Reshaping a minibinder against the trigger factor PPIase domain

The starting design is a 66-residue helical minibinder set against the FKBP-type PPIase domain of trigger factor from Natranaerobius thermophilus.

Starting design: SNSGEEEEEEAKRAARALVMTMLPRAVASMSDEEIERRADMLAEGQPELARRYVIEMLREIKEKYS

Target: GDRLVIDFEGYVDGEPIEGGQAENHNIELGSNQFIPGFEEQLVGSKPGEEKEVKVTFPEDYQNEELKGKEATFNVKVKEIKKKNLL

This is the structural model for those sequences.
Amino acid sequence: GDRLVIDFEGYVDGEPIEGGQAENHNIELGSNQFIPGFEEQLVGSKPGEEKEVKVTFPEDYQNEELKGKEATFNVKVKEIKKKNLL
Amino acid sequence: SNSGEEEEEEAKRAARALVMTMLPRAVASMSDEEIERRADMLAEGQPELARRYVIEMLREIKEKYS
């Protein structure tokens, strides 16, 4: 699928997640390798778009402070790299 | 001076953020080769040190969840 380049900042209970910010993060849509709901909410995005992405960290997530918690990621879509170049 | 330690710390912080959105069960099912390919994608445009930390962190997740 398409690859998005995004900036994001994650929040739990209205507070920034420690270490939960990234610039120029690359995400491949349709990979099913990201937290459930994360990729899906970015489908159809356009460069320059800002979106609120809401997910729940899995109950078996590696970080005990985050497992099972709902998070809101403020995402800025910077670039879309199409996969089907000829 | 402390430039090496600051560079390492920033690389770890960047790697942690890049890995944070990954689903542990998906990582657990990856081969070592797939982990390296995903690290290349995740860390594109980042320092090589950050890429190495991404690989290390994904491997730790794979081992924990295997």

The end of the binder's helix 1 and the following loop place M20 and T21 among the target's aromatic F8, F38, F57 and F73. Helices 2 and 4 meet the target loop carrying D60, Y61 and Q62, while helix 3 reaches target R3, E28 and Q33.

All structures, and all verdicts on whether binding rises, falls or holds, are computed rather than measured. Each mutant is built on the running best. Residues belong to the binder unless marked as the target's.

1. Q: Loop residue L23 touches target F34 and P36, and L42 in helix 3 touches target F34. What does L23S+L42M do? A: It ranks better and becomes the running best. S23 keeps the backbone hydrogen bond to target Q33, M42 meets target H25, and E44 and Q46 gain bonds to target N26 and N24. Closer engagement of that strand may outweigh the lost hydrophobic contacts.

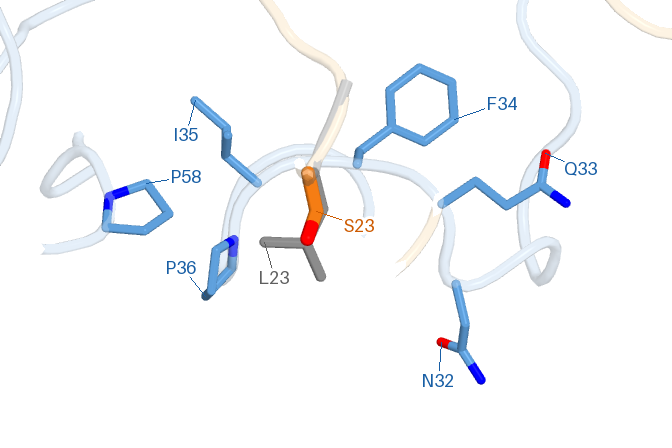
L23S near target Q33, F34 and P36, with the old side chain gray, the new one orange and target residues blue. The close-ups each come from a single predicted structure, whose polar contacts are dashed; the text follows the consensus of the predictions, so the two can differ.

2. Q: M20 lies against target I17, G20 and F57, and P24 in helix 2 against target Y61. How does M20F+P24Y fare? A: The modelled interaction gets much weaker. F20 adds target L66 and F73, and Y24 bonds to target Q62, but I61 and Y65 lose contacts there. The new rings may displace helix 4.

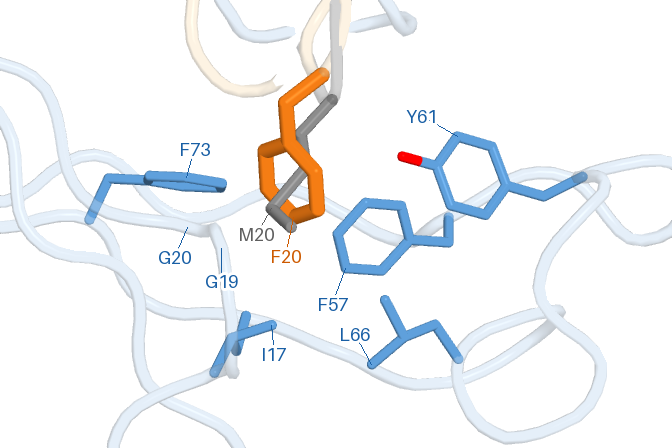
M20F among target I17, F57, L66 and F73.

3. Q: S23 bonds to target Q33 through its backbone, while loop residue P47 has no lasting partner. What follows from S23N+P47S? A: The ranking is essentially unchanged, so the running best stays. N23 keeps the bond and, along with M22, touches target F34. S47 remains unengaged. Position 23 seems to tolerate another modest polar side chain.

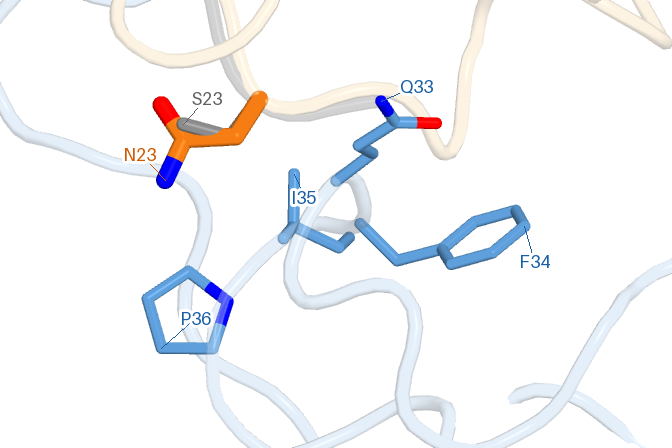
S23N beside target Q33 and F34.

4. Q: L18 in helix 1 touches target H25, T21 sits in the aromatic cluster, and R38 in helix 3 pairs with target E28 and Q33. What about L18F+T21I+R38N? A: The modelled interaction gets stronger, and all three are carried forward. F18 adds target A22 and I21 adds target F34. N38 still bonds to target Q33 but loses the salt bridge. Nonpolar isoleucine probably suits the cluster better than threonine, though its contribution is not isolated.

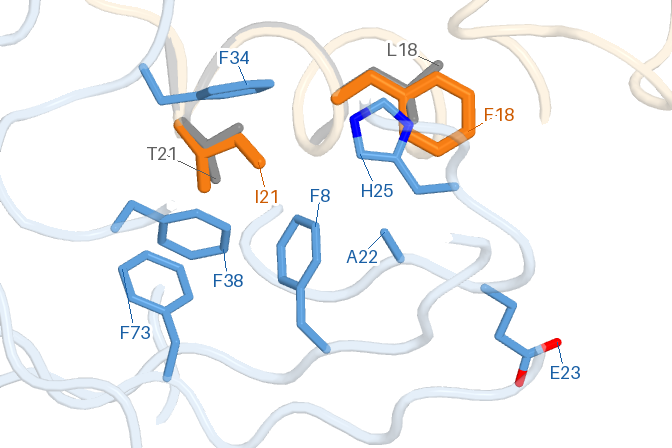
T21I and L18F with target F8, A22, H25, F34, F38 and F73.

5. Q: S23 offers only its backbone bond, and K64 in helix 4 grazes target Q62. Where does S23F+K64Q rank? A: Far worse. F23 reaches target F34, P36 and P58, and Q64 remains marginal. F18 loses target A22 and M42 loses target H25, suggesting that the added ring shifts the binder.

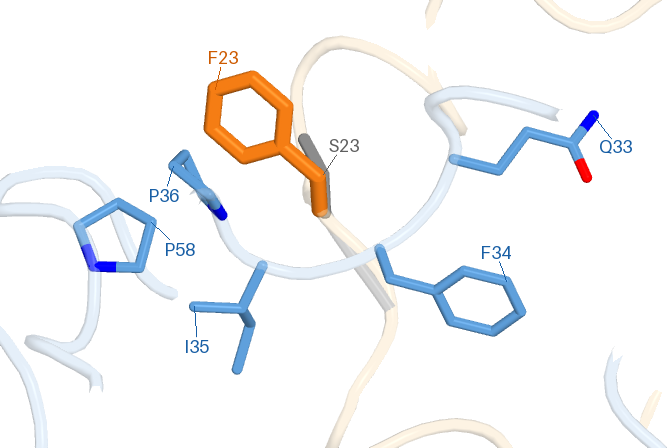
S23F near target F34, P36 and P58.

6. Q: F18 spans target A22 and H25, and M42 also touches that histidine. What happens with F18L+M42L? A: Restoring both leucines makes the modelled interaction much weaker. L18 keeps only target H25, L42 just brushes target N26, and M41 loses target I27. Leucine probably lacks the reach needed at one or both positions.

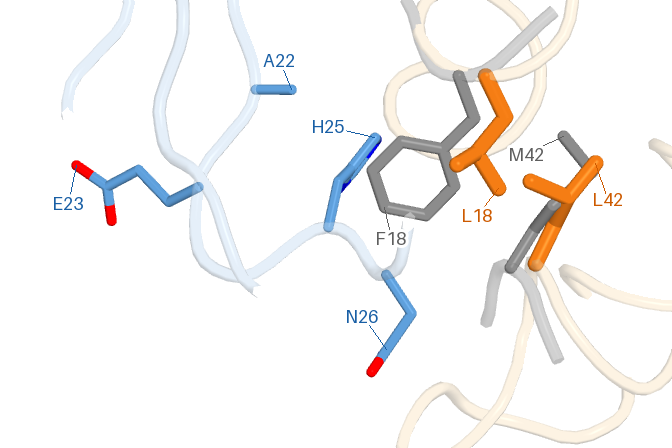
F18L and M42L beside target A22, H25 and N26.

7. Q: A26 in helix 2 rests against target Q33, to which N38 hydrogen-bonds. How does A26G+N38G compare? A: This mutant ranks worse. G26 only skims target N32 and Q33, and G38 has no stable contact. Glycine removes the side chains holding this target loop and may also loosen both helices.

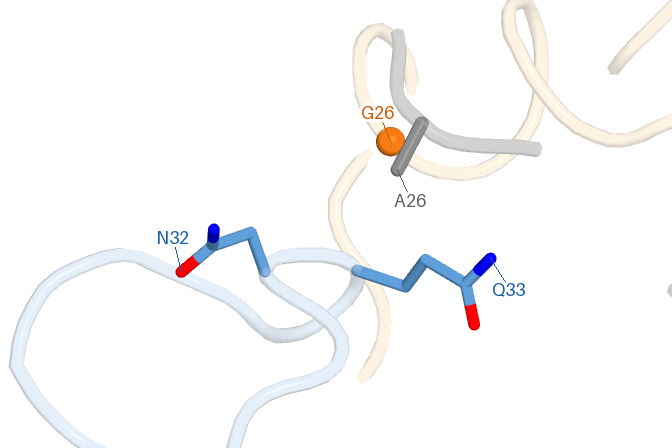
A26G next to target N32 and Q33.

8. Q: M20 contacts target I17, G19, G20 and F57, and N38 bonds to target Q33. What comes of M20Y+N38S? A: A much weaker modelled interaction results. S38 preserves its bond, while Y20 gains target L66 and a bond to the backbone of target E18 but loses target F57. Flexible methionine may fit here better than a rigid ring.

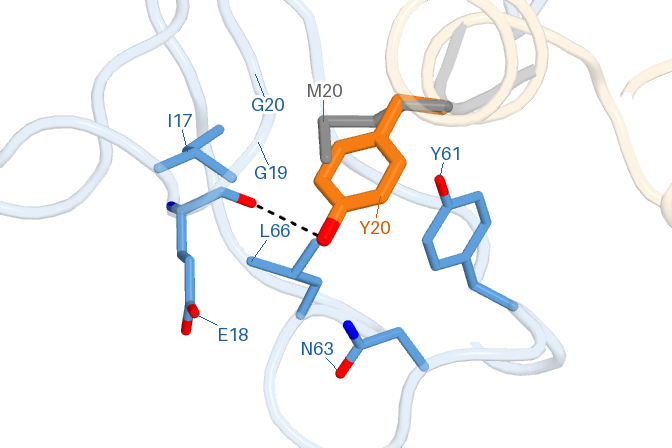
M20Y among target I17, E18, G19, G20 and L66.

9. Q: A17 in helix 1 sits against target F8 and A22, and S23 bonds to target Q33. What does A17I+S23A change? A: It ranks far worse. A23 retains the backbone bond. I17 adds target G19 and Q21, while F18 loses target A22. Crowding at position 17 is plausible, although losing the serine hydroxyl could also matter.

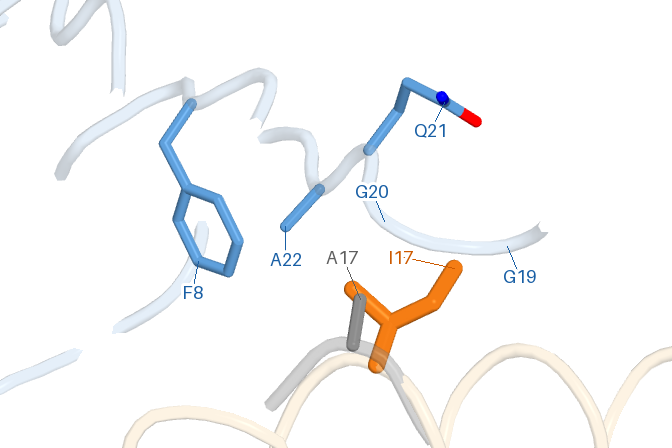
A17I with target F8, G19, Q21 and A22.

10. Q: S23 and loop residue M30 both contact target Q33. How does S23W+M30L turn out? A: The modelled interaction gets weaker. L30 keeps its contact, and W23 spreads over target F34, I35, P36 and P58. As with phenylalanine here, F18 loses target A22 and M42 loses target H25, so local gains seem to disturb the fit elsewhere.

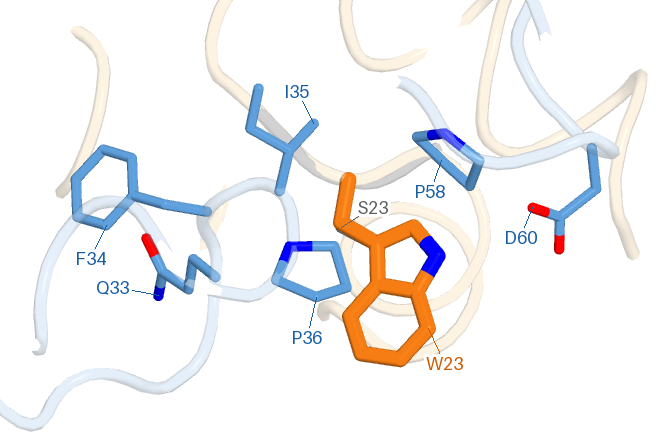
S23W near target F34, I35, P36 and P58.

11. Q: I21 occupies the aromatic cluster, and R25 in helix 2 forms a salt bridge with target D60. What is the effect of I21R+R25H? A: The design ranks far worse. R21 bonds to target H25 but loses target F34, and the binder's H25 trades the salt bridge for a hydrogen bond. Burying a charge among phenylalanines is probably costly, and the lost ion pair may add to that.

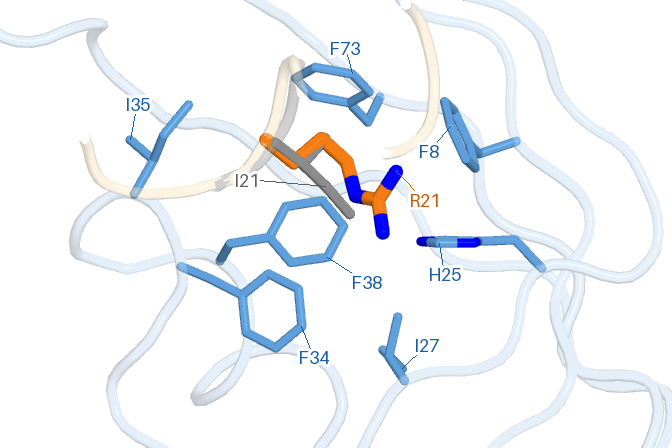
I21R among target F8, H25, F34, F38 and F73.

12. Q: A26 and N38 meet target Q33, while M41 in helix 3 lies across target R3, N26 and I27. What about A26S+N38Y+M41N? A: It ranks worse. S26 bonds to the backbone of target N32, and Y38 bonds to target S31, but N41 hardly reaches the target. The new bonds may not repay the loss of methionine's long nonpolar surface.

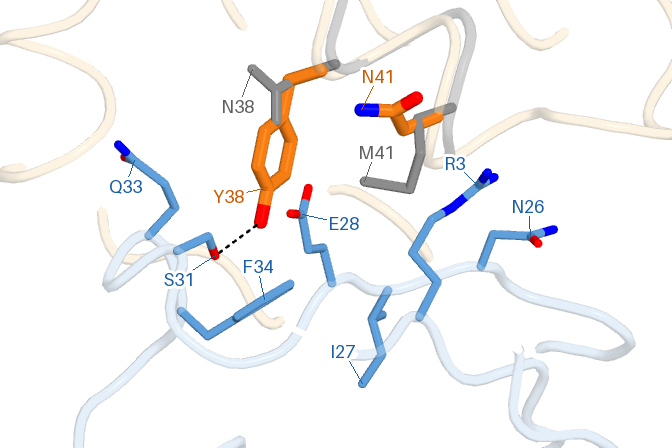
M41N and N38Y with target R3, N26, I27, S31 and Q33.

13. Q: Loop residue Q46 bonds to the backbone of target E23, and K64 grazes target Q62. How does Q46H+K64R fare? A: The modelled interaction gets stronger, making this the running best. H46 and R64 lie against target N24 and Q62, respectively, and bond to their backbones. M42 gains a backbone bond to target N26. Either replacement, or both, may secure the edges of the interface.

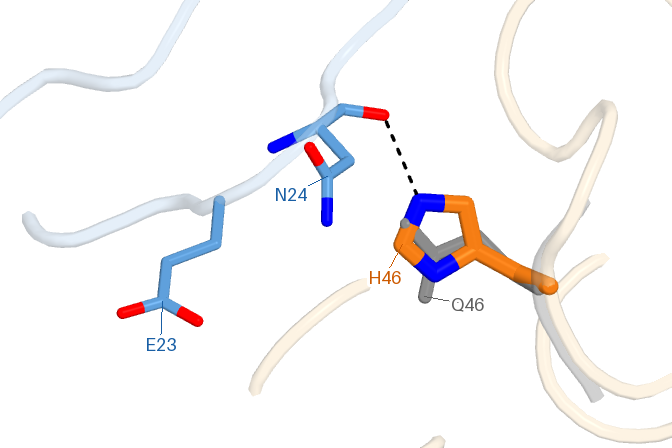
Q46H beside target E23 and N24.

14. Q: A17 touches target F8 and A22, and loop residue E44 has a salt bridge to target R3 and a backbone bond to target N26. Where does A17I+E44K land? A: It ranks far worse. I17 again reaches target G19 and Q21 as F18 loses target A22. K44 loses both links and puts a positive charge near target R3. Crowding and repulsion may both contribute.

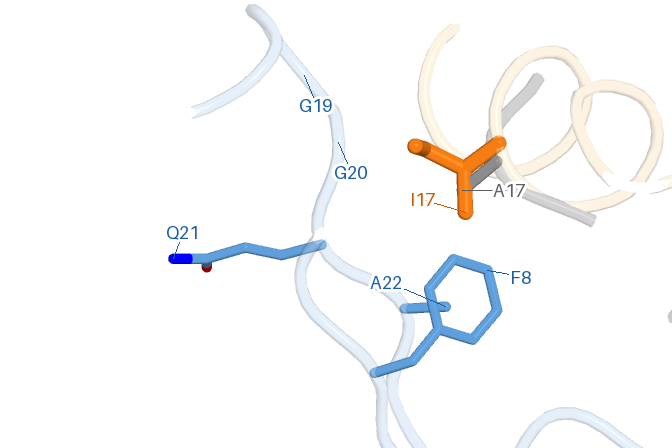
A17I near target F8, G19, Q21 and A22.

15. Q: M20 reaches target I17 and F57, loop residue M22 skims target Q33 and F34, and P24 touches target Y61. What does M20V+M22Y+P24K do? A: The modelled interaction becomes much weaker. V20 exchanges its side-chain partners for target F8, Y22 settles against target Q33 and F34, and K24 moves to target D60. Valine is probably too short, and removing proline may loosen the start of helix 2.

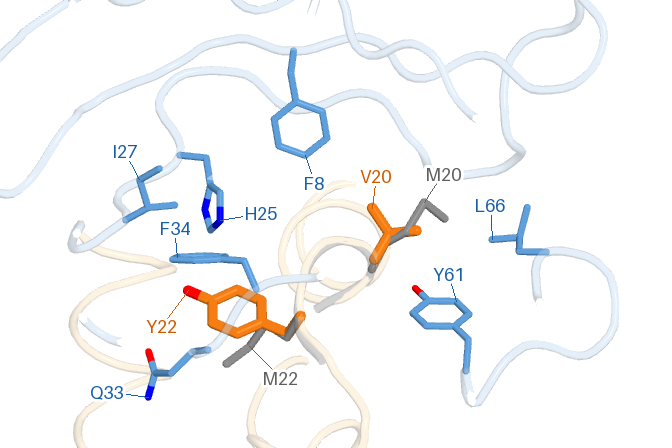
M20V and M22Y with target F8, Q33, F34 and Y61.

16. Q: N2, near the chain's start, has no regular partner, F18 covers target A22 and H25, and S23 bonds to target Q33. How does N2S+F18E+S23A rank? A: Far worse than the running best. S2 stays unengaged and A23 keeps its bond, but E18 holds only target H25, and M42 and H46 lose contacts along that strand. A carboxylate is probably a poor substitute for the ring, though S23A may share the cost.

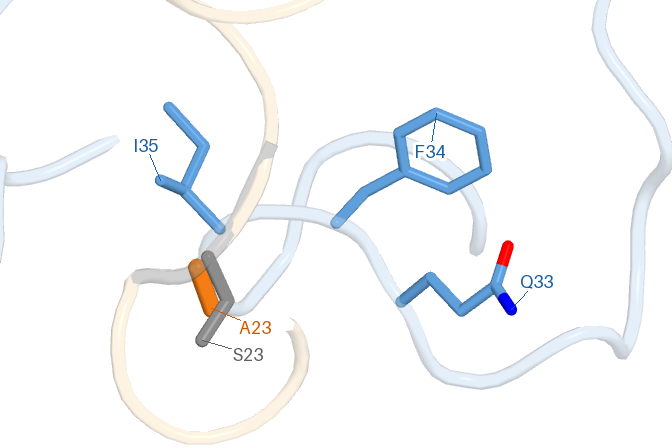
S23A beside target Q33, F34 and I35.

17. Q: F18 and M42 both touch target H25, and E44 pairs with target R3. What follows from F18M+M42W+E44I? A: The modelled interaction gets weaker. M18 and W42 retain target H25, but the contact with target A22 disappears. I44 touches target N26 without a salt bridge, and the backbone bonds from positions 42 and 44 are gone. Hydrophobic bulk apparently does not replace these polar links.

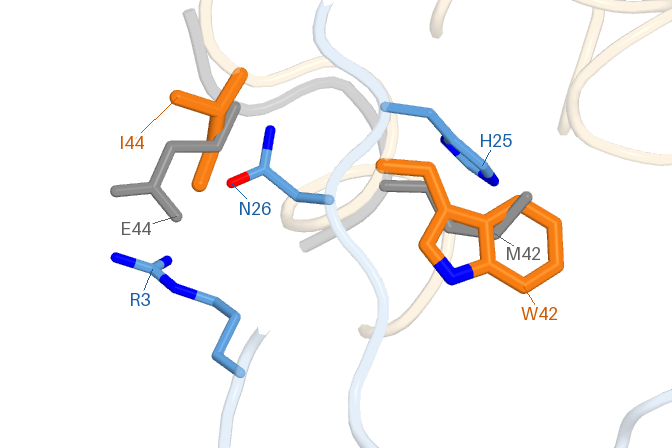
E44I and M42W near target R3, H25 and N26.

18. Q: R25 pairs with target D60, and M41 spans target R3, N26 and I27. What happens with R25E+M41I? A: This mutant ranks worse. E25 has no persistent contact, I41 loses target I27, and M42 loses its bond to target N26. Charge reversal beside the aspartate and the shorter reach of isoleucine are both plausible causes.

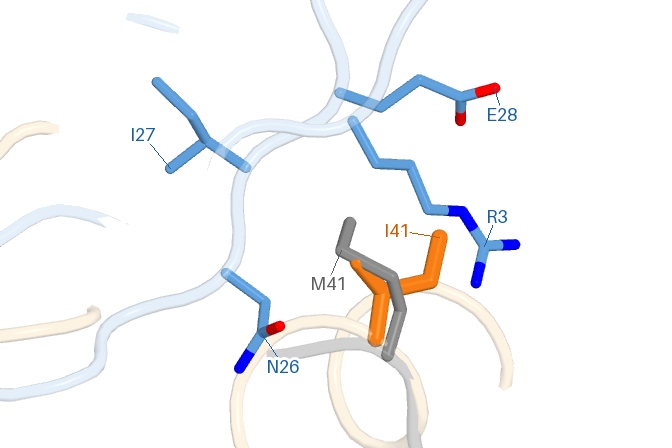
M41I with target R3, N26, I27 and E28.

The best design overall is mutant 13, which carries L18F+T21I+L23S+R38N+L42M+Q46H+K64R. It ranks far better than the start, and its interface is predicted with confidence.

Final design: SNSGEEEEEEAKRAARAFVMIMSPRAVASMSDEEIERNADMMAEGHPELARRYVIEMLREIKERYS

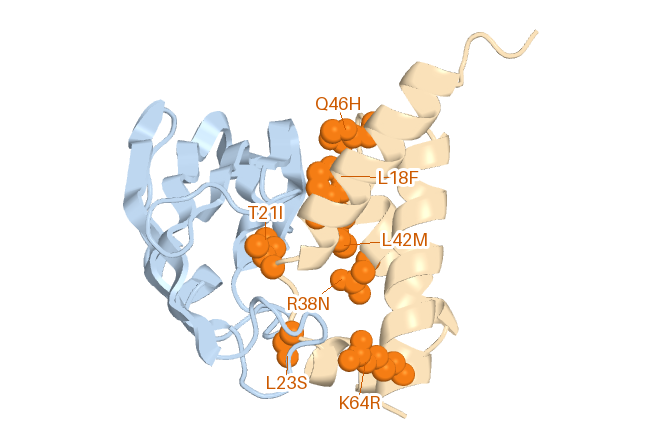
The final complex, with the target pale blue, the binder pale orange and side chains that differ from the start as orange spheres.

What does this target want from a binder? Every mutant combines replacements, so preferences at single positions are inferences. At the centre, the predictions favor small A17 against target F8 and A22, aromatic F18 across target A22 and H25, flexible M20 reaching target I17 and F57, and nonpolar I21 in the phenylalanine cluster. Backbone bonds from positions 20, 21 and 23 hold target Y61, I35 and Q33, with serine or asparagine suiting position 23.

Around that centre, they favor methionines at 41 and 42 along the target's strand, and complementary charges: R25 for target D60 and E44 for target R3. P24 and A26 supply compact contacts with target Y61 and Q33, while H46, R64 and Y65 hydrogen-bond to the target's backbone at the edges.

The predictions argue against bulk at 17, rings or valine at 20, aromatics at 23, charge at 18 or 21, glycine in the contacting helices, and reversed salt bridges. Extra contacts at one position are a poor guide when the rest of the interface loses its fit.